The target is an ArsR family transcriptional regulator from Bacteroidota, or possibly one domain of it: MKLINFDQQELEQKSEALKAMAHPVRLAILQYLIENKKLSVTEIHELLNMEQATTSHHLGILKNRGVLASQRDGKNTFYFIRNEQMKKLVETIISAKI

The starting antibody Fv, numbered sequentially along each chain: VH: QVQLVQSGAEVKKPGSSVKVSCKASGGSSSSAGISWVRQAPGQGLEWMGWISRILGIPNYAQKFQGRVIITADESSNTAYMELNSLKSEDTAVYYCAKLSIIRDEKKDDGVAFALDIWGQGTMVTVSS VL: DIVLTQTPLSLPVSLGDQASISCRSSQSLVGSDGNTRLHWYLQKPGQSPKLLIYKVSNRFSGVPDRFSGSGSGTDFTLKISRVEAEDLGVYFCSQIGENLRTTFGAGTKLELK

Here is the predicted structure of the unmutated complex.
């Protein structure tokens, strides 16, 4: 049993991840990435029916705050939810009724 | 599993408007949204526009810009296409179609977007 | 807008014939992501269109292997190795471009001689 049960750097990282998800467009991106394993920037902006530059901005926020990762495969950069624990968190947020 | 069921046939006068509904039912699969396509009697297919599933943002063919309004109601799982200022040349069967994300699991090279499930069509007749 | 030109517009056949339908695009259909979103649909008399081939050459679920698609860039072909009665109808090529904007070819009517 620990007398102190927190890590301030980890709490800040978790806080930044939650802040990154707090936007309608970023929630829509996450819903598509739950439904599909990975998607390129091109595929995501087309699915959203939004400009690619705006979509790339939102993807950057999600990646830099530890929600998404990316991988280059040829000419394309694919985005995906960083890991299974993050995926379960995102699934819970997306499926919740408020 | 997914089905698209459209509203019934309509007879309209020139200058009026029509609003066709398209209700999705059955299982779920990932989709980009709903496209609208029309077909005049004896003619080919003409794309009118589409609406994105999650954000509800429409995109219209230039020919219909200013006359068509595509909307969706998430609570009823229904998309709508409204065409204003009707003319006799707007006489056609109007289809909704699911704009689907299709993945070839053997080729990991991204997804395809295609119209895989079509509604039954709605005949709209514009006559004086 | 991208224009798709189908030839022929009418294709009379006998059952068992091989059929070939051409679709030519006014510009390359290779997207910025390297994908070619050229699809084929069949509309049987009195029915809605049905997806047949997606991304040039991939058969959609339930489509018999007598149907094959090929091509690249601006030139595409749909082949039917042995026409059956259930194959009769109008074939449309279609493309989905940037922002998922869609166009269709004028159609090719496959009909009995």
């Amino acid at each position: 049993m620990k007398l102190i049960n927190f890590d301030q750097q980890e709490l800040e990282q978790k806080s930044e991840a939650l802040k990154a998800m707090a936007h309608p467009v970023r929630l829509a991106i996450l819903q598509y990435l739950i439904e599909n394993k990975k998607l390129s920037v091109t595929e995501i902006h087309e699915l959203l029916n939004m400009e690619q530059a705006t979509t790339s901005h939102h993807l950057g926020i999600l990646k830099n705050r530890g929600v998404l990762a990316s991988q280059r495969d040829g000419k394309n950069t694919f985005y995906f939810i960083r890991n299974e624990q993050m995926k379960k968190l995102v699934e819970t947020i997306i499926s919740a009724k408020i | 599993q997914v089905q698209l069921v459209q509203s019934g046939a309509e007879v309209k006068k020139p200058g009026s408007s029509v609003k066709v509904s398209c209700k999705a039912s059955g299982g779920s699969s990932s989709s980009a949204g709903i496209s609208w396509v029309r077909q005049a009697p004896g003619q080919g297919l003409e794309w009118m526009g589409w609406i994105s599933r999650i954000l509800g943002i429409p995109n219209y063919a230039q020919k219909f810009q200013g006359r068509v309004i595509i909307t969706a109601d998430e609570s009823s799982n229904t998309a709508y296409m409204e065409l204003n200022s009707l003319k006799s040349e707007d006489t056609a069967v109007y289809y909704c179609a699911k704009l689907s994300i299709i993945r070839d699991e053997k080729k990991d090279d991204g997804v395809a977007f295609a119209l895989d499930i079509w509604g039954q069509g709605t005949m709209v007749t514009v006559s004086s | 807008d991208i224009v798709l030109t189908q030839t022929p517009l009418s294709l009379p056949v006998s059952l068992g014939d091989q059929a070939s339908i051409s679709c030519r695009s006014s510009q390359s259909l290779v997207g910025s992501d390297g994908n070619t979103r050229l699809h084929w649909y069949l509309q049987k008399p009195g029915q809605s269109p049905k997806l047949l081939i997606y991304k040039v050459s991939n058969r959609f679920s339930g489509v018999p292997d007598r149907f094959s698609g090929s091509g690249s860039g601006t030139d595409f072909t749909l082949k039917i190795s042995r026409v059956e009665a259930e194959d009769l109808g109008v074939y449309f090529c279609s493309q989905i471009g940037e922002n998922l904007r869609t166009t269709f070819g004028a159609g090719t009517k496959l009909e009995l001689k």

All structures and binding outcomes here are computed, not measured.

For the first candidate, heavy-chain I54L/R103N with light-chain R37Y, we'd expect much weaker binding than the starting design's. Heavy-chain Leu54 keeps isoleucine's contacts with target Ala28, Gln31 and Tyr32, so the arginines are likelier suspects. In CDR-H3, position 103 loses its hydrogen bond to target Asn36, and in CDR-L1, neutral Tyr37 cannot replace the salt bridge to target Glu46. The starting design remains the baseline.

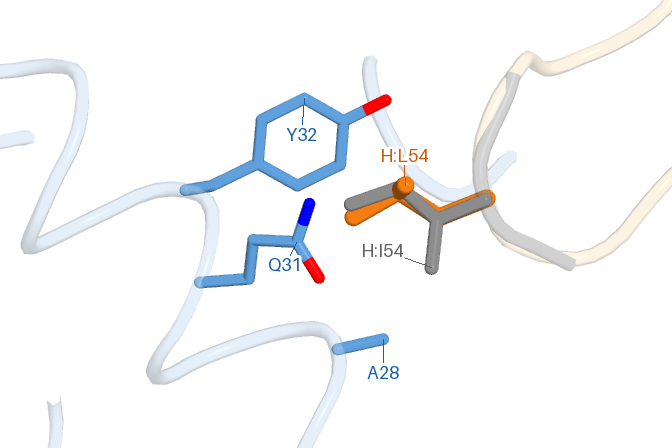
Heavy-chain I54L beside target Ala28, Gln31 and Tyr32, with the old side chain gray, the new one orange and the target blue. In every panel, a dashed line is a polar contact in that particular model; the text counts only contacts that most of the models share.

With heavy-chain R53S and light-chain L100K, the prediction is severely impaired binding. In the baseline, heavy-chain Arg53 pairs with target Glu35, and light-chain Leu100 rests against target Glu46. Serine gives up that charge pairing, but the complex is too uncertain to apportion blame.

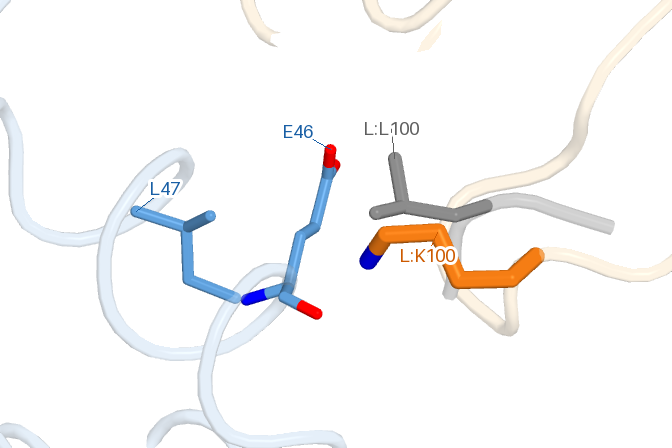
Light-chain L100K with target Glu46 and Leu47.

Heavy-chain S30N/S52T should make the antibody stick more tightly, according to the model. In CDR-H1, Asn30 keeps serine's hydrogen bond to target Asn36 but drops the one to Glu35. In CDR-H2, Thr52 packs against target Asn49, which serine only grazed, so the extra methyl plausibly helps. Heavy-chain Arg103 now bonds to the backbone of target Asn36 and Lys38, while heavy-chain Trp50 and Leu55 lose some packing. Both swaps enter the baseline.

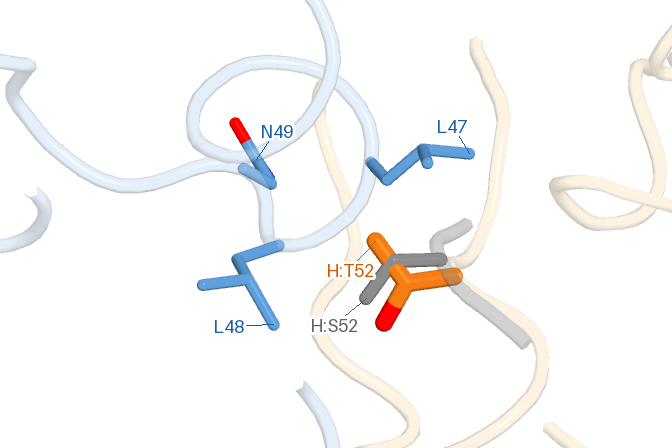
Heavy-chain S52T with target Leu47, Leu48 and Asn49.

Heavy-chain T52Y/R53D/V111Y shows sharply reduced binding in the model. No reliable pose emerges, so we can only reason from the old contacts. Aspartate would put an acid opposite target Glu35, and the tyrosines may be too bulky to replace threonine against target Asn49 and valine against target Leu39 and Glu43.

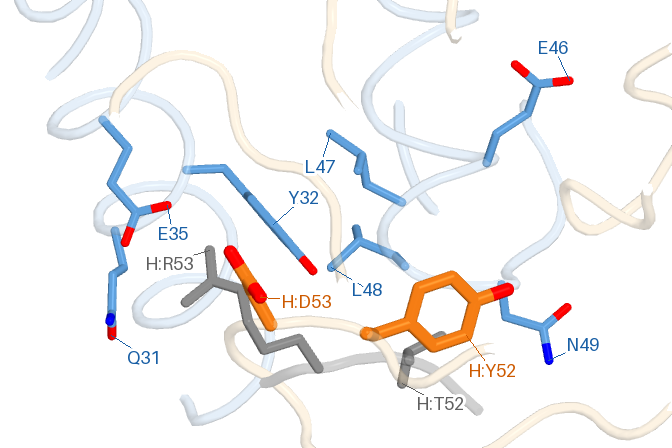
Heavy-chain T52Y/R53D with target Gln31, Tyr32, Glu35 and Glu46 through Asn49.

For heavy-chain N30K/T52L/F113E, we'd expect binding far below the baseline's. Again the model cannot place the antibody with confidence. Both newly adopted residues are replaced, and the CDR-H3 phenylalanine lying against target Glu43 and Leu47 becomes an acid, probably a poor partner for either.

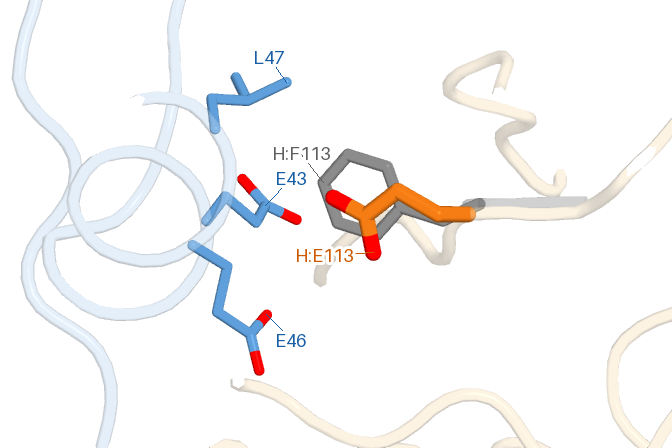
Heavy-chain F113E, laid onto the baseline's pose, with target Glu43, Glu46 and Leu47.

Heavy-chain W50H/L55M/I101P gives a prediction of badly impaired binding. Ile101 in CDR-H3 packed against target Tyr32, Asn36 and Leu47, whereas proline merely brushes Asn36 and may also distort the loop. On the heavy chain's CDR-H2, Met55 keeps target Ala28 but loses Val25, and His50 lacks even tryptophan's glancing contacts. Lost hydrophobic packing is a reasonable explanation.

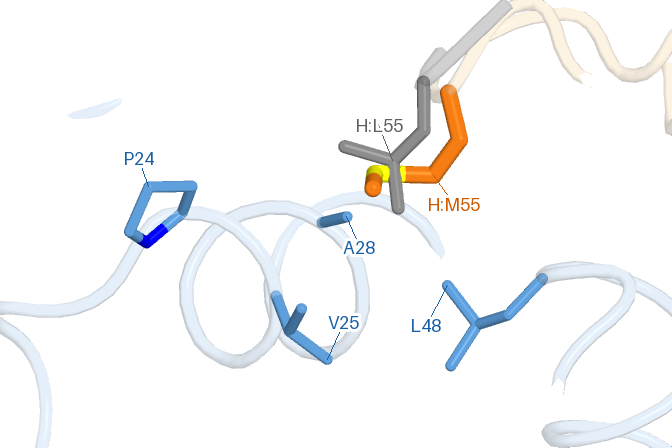
Heavy-chain L55M with target Pro24, Val25, Ala28 and Leu48.

Heavy-chain D108N/F113E is predicted to loosen the grip considerably. At heavy-chain 108, the salt bridge to target Lys38 becomes a neutral hydrogen bond. At 113, glutamate leaves target Glu43 and scarcely reaches Leu47. New contacts elsewhere apparently cannot make up for the lost charge pair and aromatic surface.

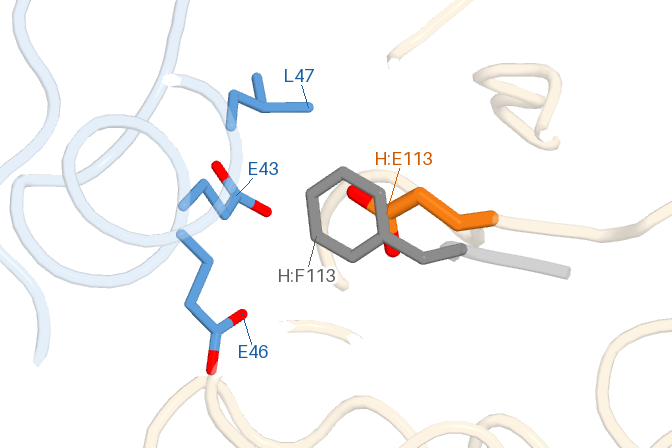
Heavy-chain F113E with target Glu43, Glu46 and Leu47.

Heavy-chain V111K/F113D shows reduced binding in the calculation. Heavy-chain Lys111 keeps valine's backbone hydrogen bond to target Glu43 and trades packing on Leu39 for Leu47, adding a salt bridge to Glu46. But heavy-chain Asp113 abandons the phenylalanine's packing and puts negative charge near that same glutamate. The lysine may be cushioning the loss.

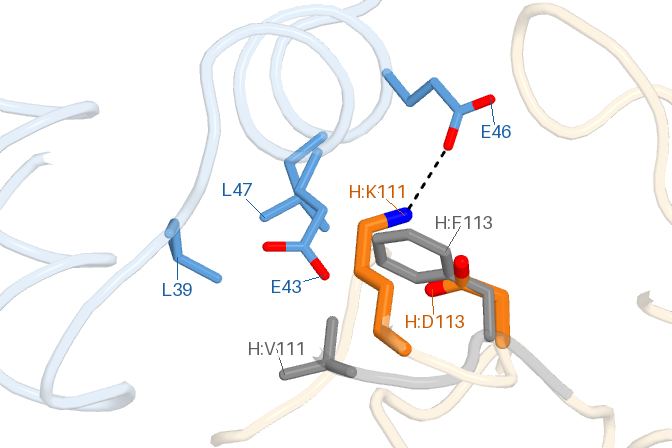
Heavy-chain V111K/F113D with target Leu39, Glu43, Glu46 and Leu47.

For heavy-chain N59K/F113D with light-chain E98Y, expected binding is much weaker than the baseline's. Heavy-chain Asn59 had hydrogen-bonded to target Asn49, while light-chain Glu98 only skimmed target Glu46. The acid at heavy-chain 113 is again suspect, though there is no trustworthy pose to inspect.

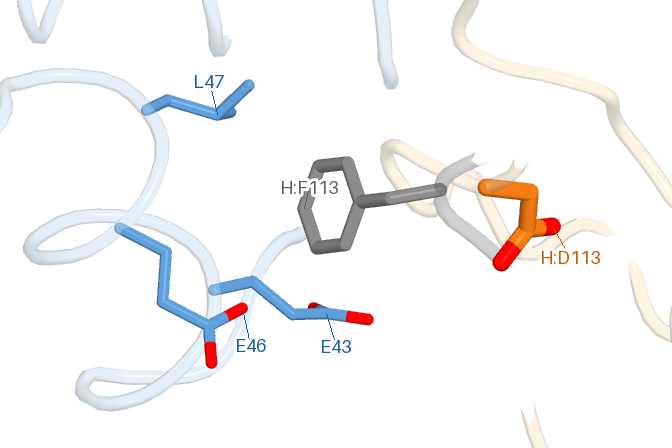
Heavy-chain F113D with target Glu43, Glu46 and Leu47.

The model returns impaired binding for heavy-chain N30F with light-chain G34R. Heavy-chain Phe30 leans on target Glu35 but cannot supply the hydrogen bond to Asn36. Light-chain Arg34 brings positive charge close to target Lys75, which glycine hardly touched. Either change could be responsible.

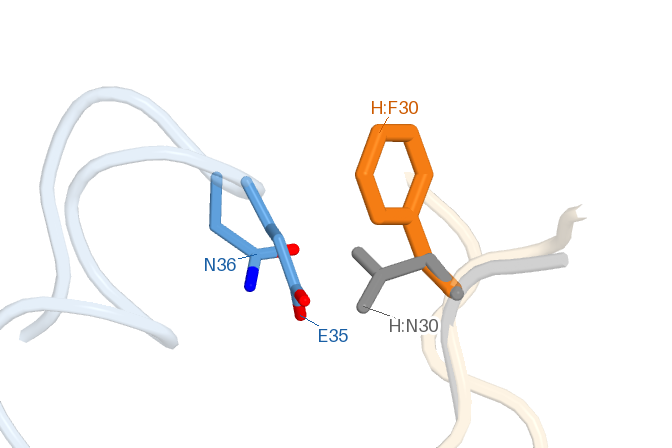
Heavy-chain N30F with target Glu35 and Asn36.

Heavy-chain S31F/R103D with light-chain L100F should, by prediction, stick less tightly. Light-chain Phe100 extends leucine's packing from target Glu46 to Leu47, and heavy-chain Phe31 only grazes target Tyr32, as serine did. The likelier cost is heavy-chain Asp103, which lacks arginine's reach and hydrogen-bond donors and loses the backbone of target Asn36 and Lys38.

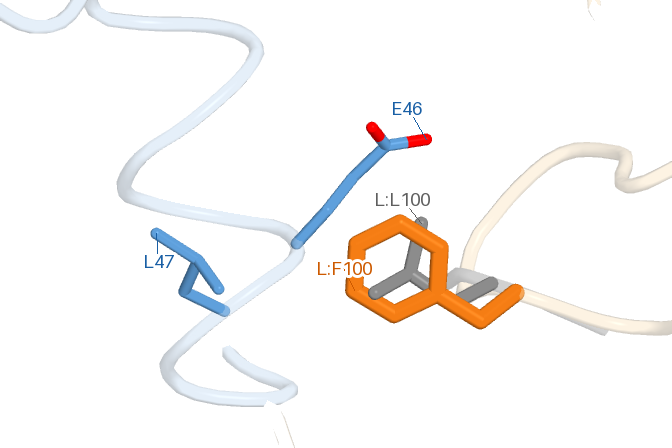
Light-chain L100F with target Glu46 and Leu47.

Heavy-chain T52V with light-chain N99Y shows lower modelled binding. Heavy-chain Val52 still packs against target Asn49. In CDR-L3, Tyr99 turns glancing contacts into packing on target His45, Asn49 and Met50, with a backbone hydrogen bond to Glu46. These contacts don't explain the decline.

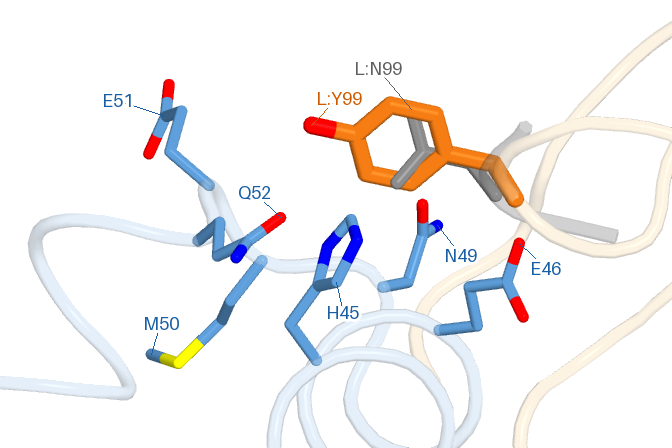
Light-chain N99Y with target His45, Glu46 and Asn49 through Gln52.

For heavy-chain I54L/I57S/G110H, we'd expect stronger binding than the baseline's. On the heavy chain, Leu54 again preserves isoleucine's contacts, Ser57 adds a hydrogen bond while still packing against target Asn49, and Leu55 regains target Leu48. Where glycine offered almost nothing, heavy-chain His110 hydrogen-bonds to target Glu43 and packs against Phe78, a good use of a polar ring. The new polar contacts may explain the gain, though none is tested alone. All three swaps join the baseline.

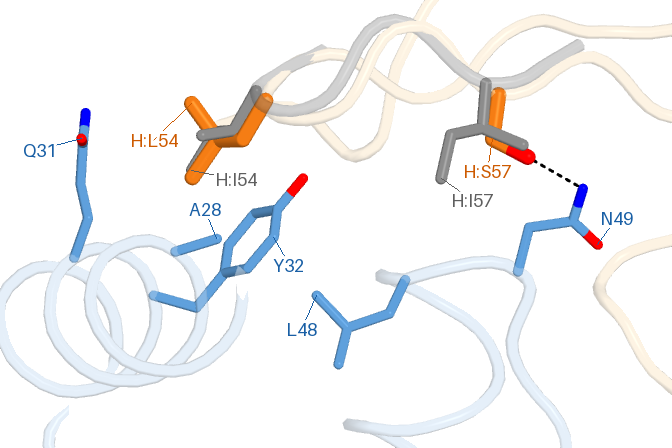
Heavy-chain I54L/I57S with target Ala28, Gln31, Tyr32, Leu48 and Asn49.

The prediction for heavy-chain H110E/F113M is impaired binding. Heavy-chain Met113 retains contact with target Glu43 and Leu47, which points toward the other swap. Heavy-chain Glu110, perhaps repelled by target Glu43, loses both of histidine's partners, and neighboring Val111 loses its packing on target Leu39 and its backbone bond to Glu43.

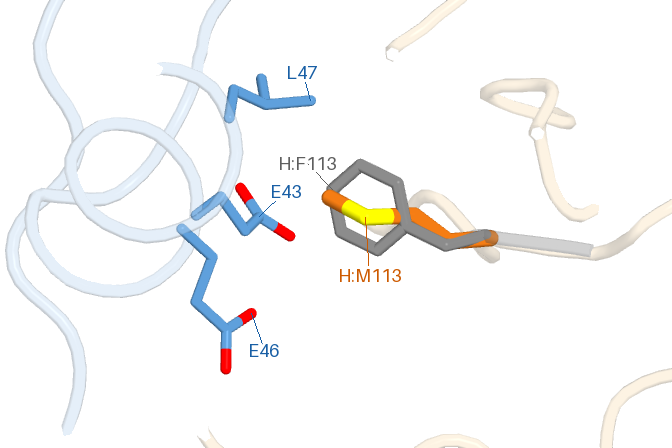
Heavy-chain F113M with target Glu43, Glu46 and Leu47.

Heavy-chain G56R/K107G/A114V is predicted to tighten the grip. None of these positions makes steady contact with the target before or after, so the contacts offer no explanation, and an effect on loop shape is only a guess. All three are carried forward.

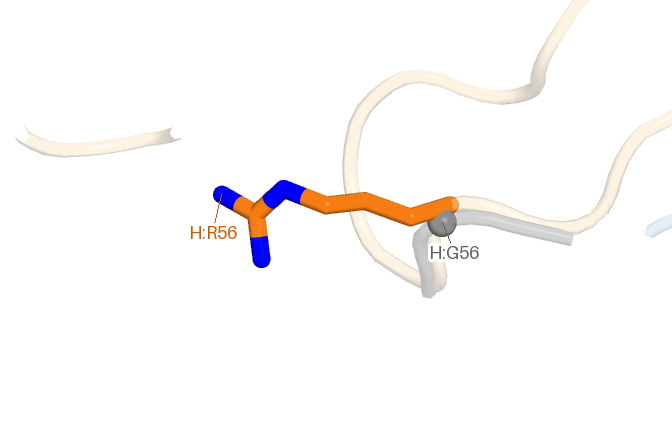
Heavy-chain G56R, with no target residue near enough to draw.

The best design overall thus carries heavy-chain S30N/S52T/I54L/G56R/I57S/K107G/G110H/A114V and an unchanged light chain. Its interface is modelled with confidence, and its predicted binding is far stronger than the starting design's: VH: QVQLVQSGAEVKKPGSSVKVSCKASGGSSNSAGISWVRQAPGQGLEWMGWITRLLRSPNYAQKFQGRVIITADESSNTAYMELNSLKSEDTAVYYCAKLSIIRDEKGDDHVAFVLDIWGQGTMVTVSS VL: DIVLTQTPLSLPVSLGDQASISCRSSQSLVGSDGNTRLHWYLQKPGQSPKLLIYKVSNRFSGVPDRFSGSGSGTDFTLKISRVEAEDLGVYFCSQIGENLRTTFGAGTKLELK

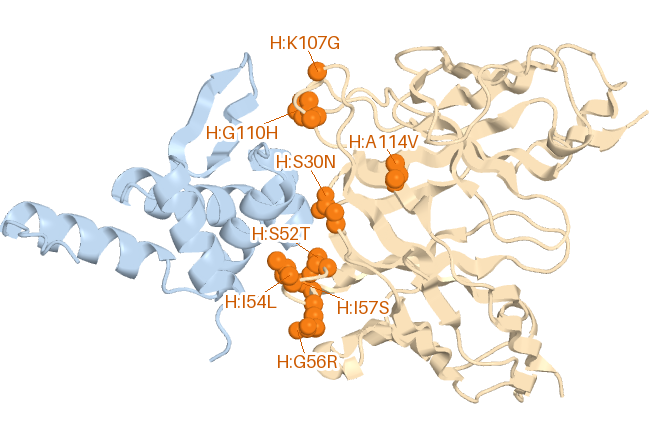
The final complex, with the target pale blue, the antibody pale orange and the side chains that differ from the start as orange spheres.

For this target, the predictions favor hydrophobic packing on its helices, with polar partners around it. Heavy-chain Leu54, Leu55 and Ile101 together cover target Ala28, Tyr32, Leu47 and Leu48, while heavy-chain Val111 and Phe113 cover target Leu39, Glu43 and Leu47. Target Asn49 seems to suit compact polar residues, here heavy-chain Thr52, Ser57 and Asn59. Heavy-chain Asn30 and Arg103 supply hydrogen bonds around target Asn36, and heavy-chain His110 spans target Glu43 and Phe78.

The favored designs also match charges: heavy-chain Arg53 faces target Glu35, light-chain Arg37 faces target Glu46, and a CDR-H3 aspartate faces target Lys38 (heavy-chain Asp108 at first, Asp109 in the end). The predictions argue against acids at heavy-chain 53, 103, 110 and 113, a base near target Lys75, bulk at heavy-chain 52 and proline at heavy-chain 101. Since every candidate combines swaps, these preferences remain inferences.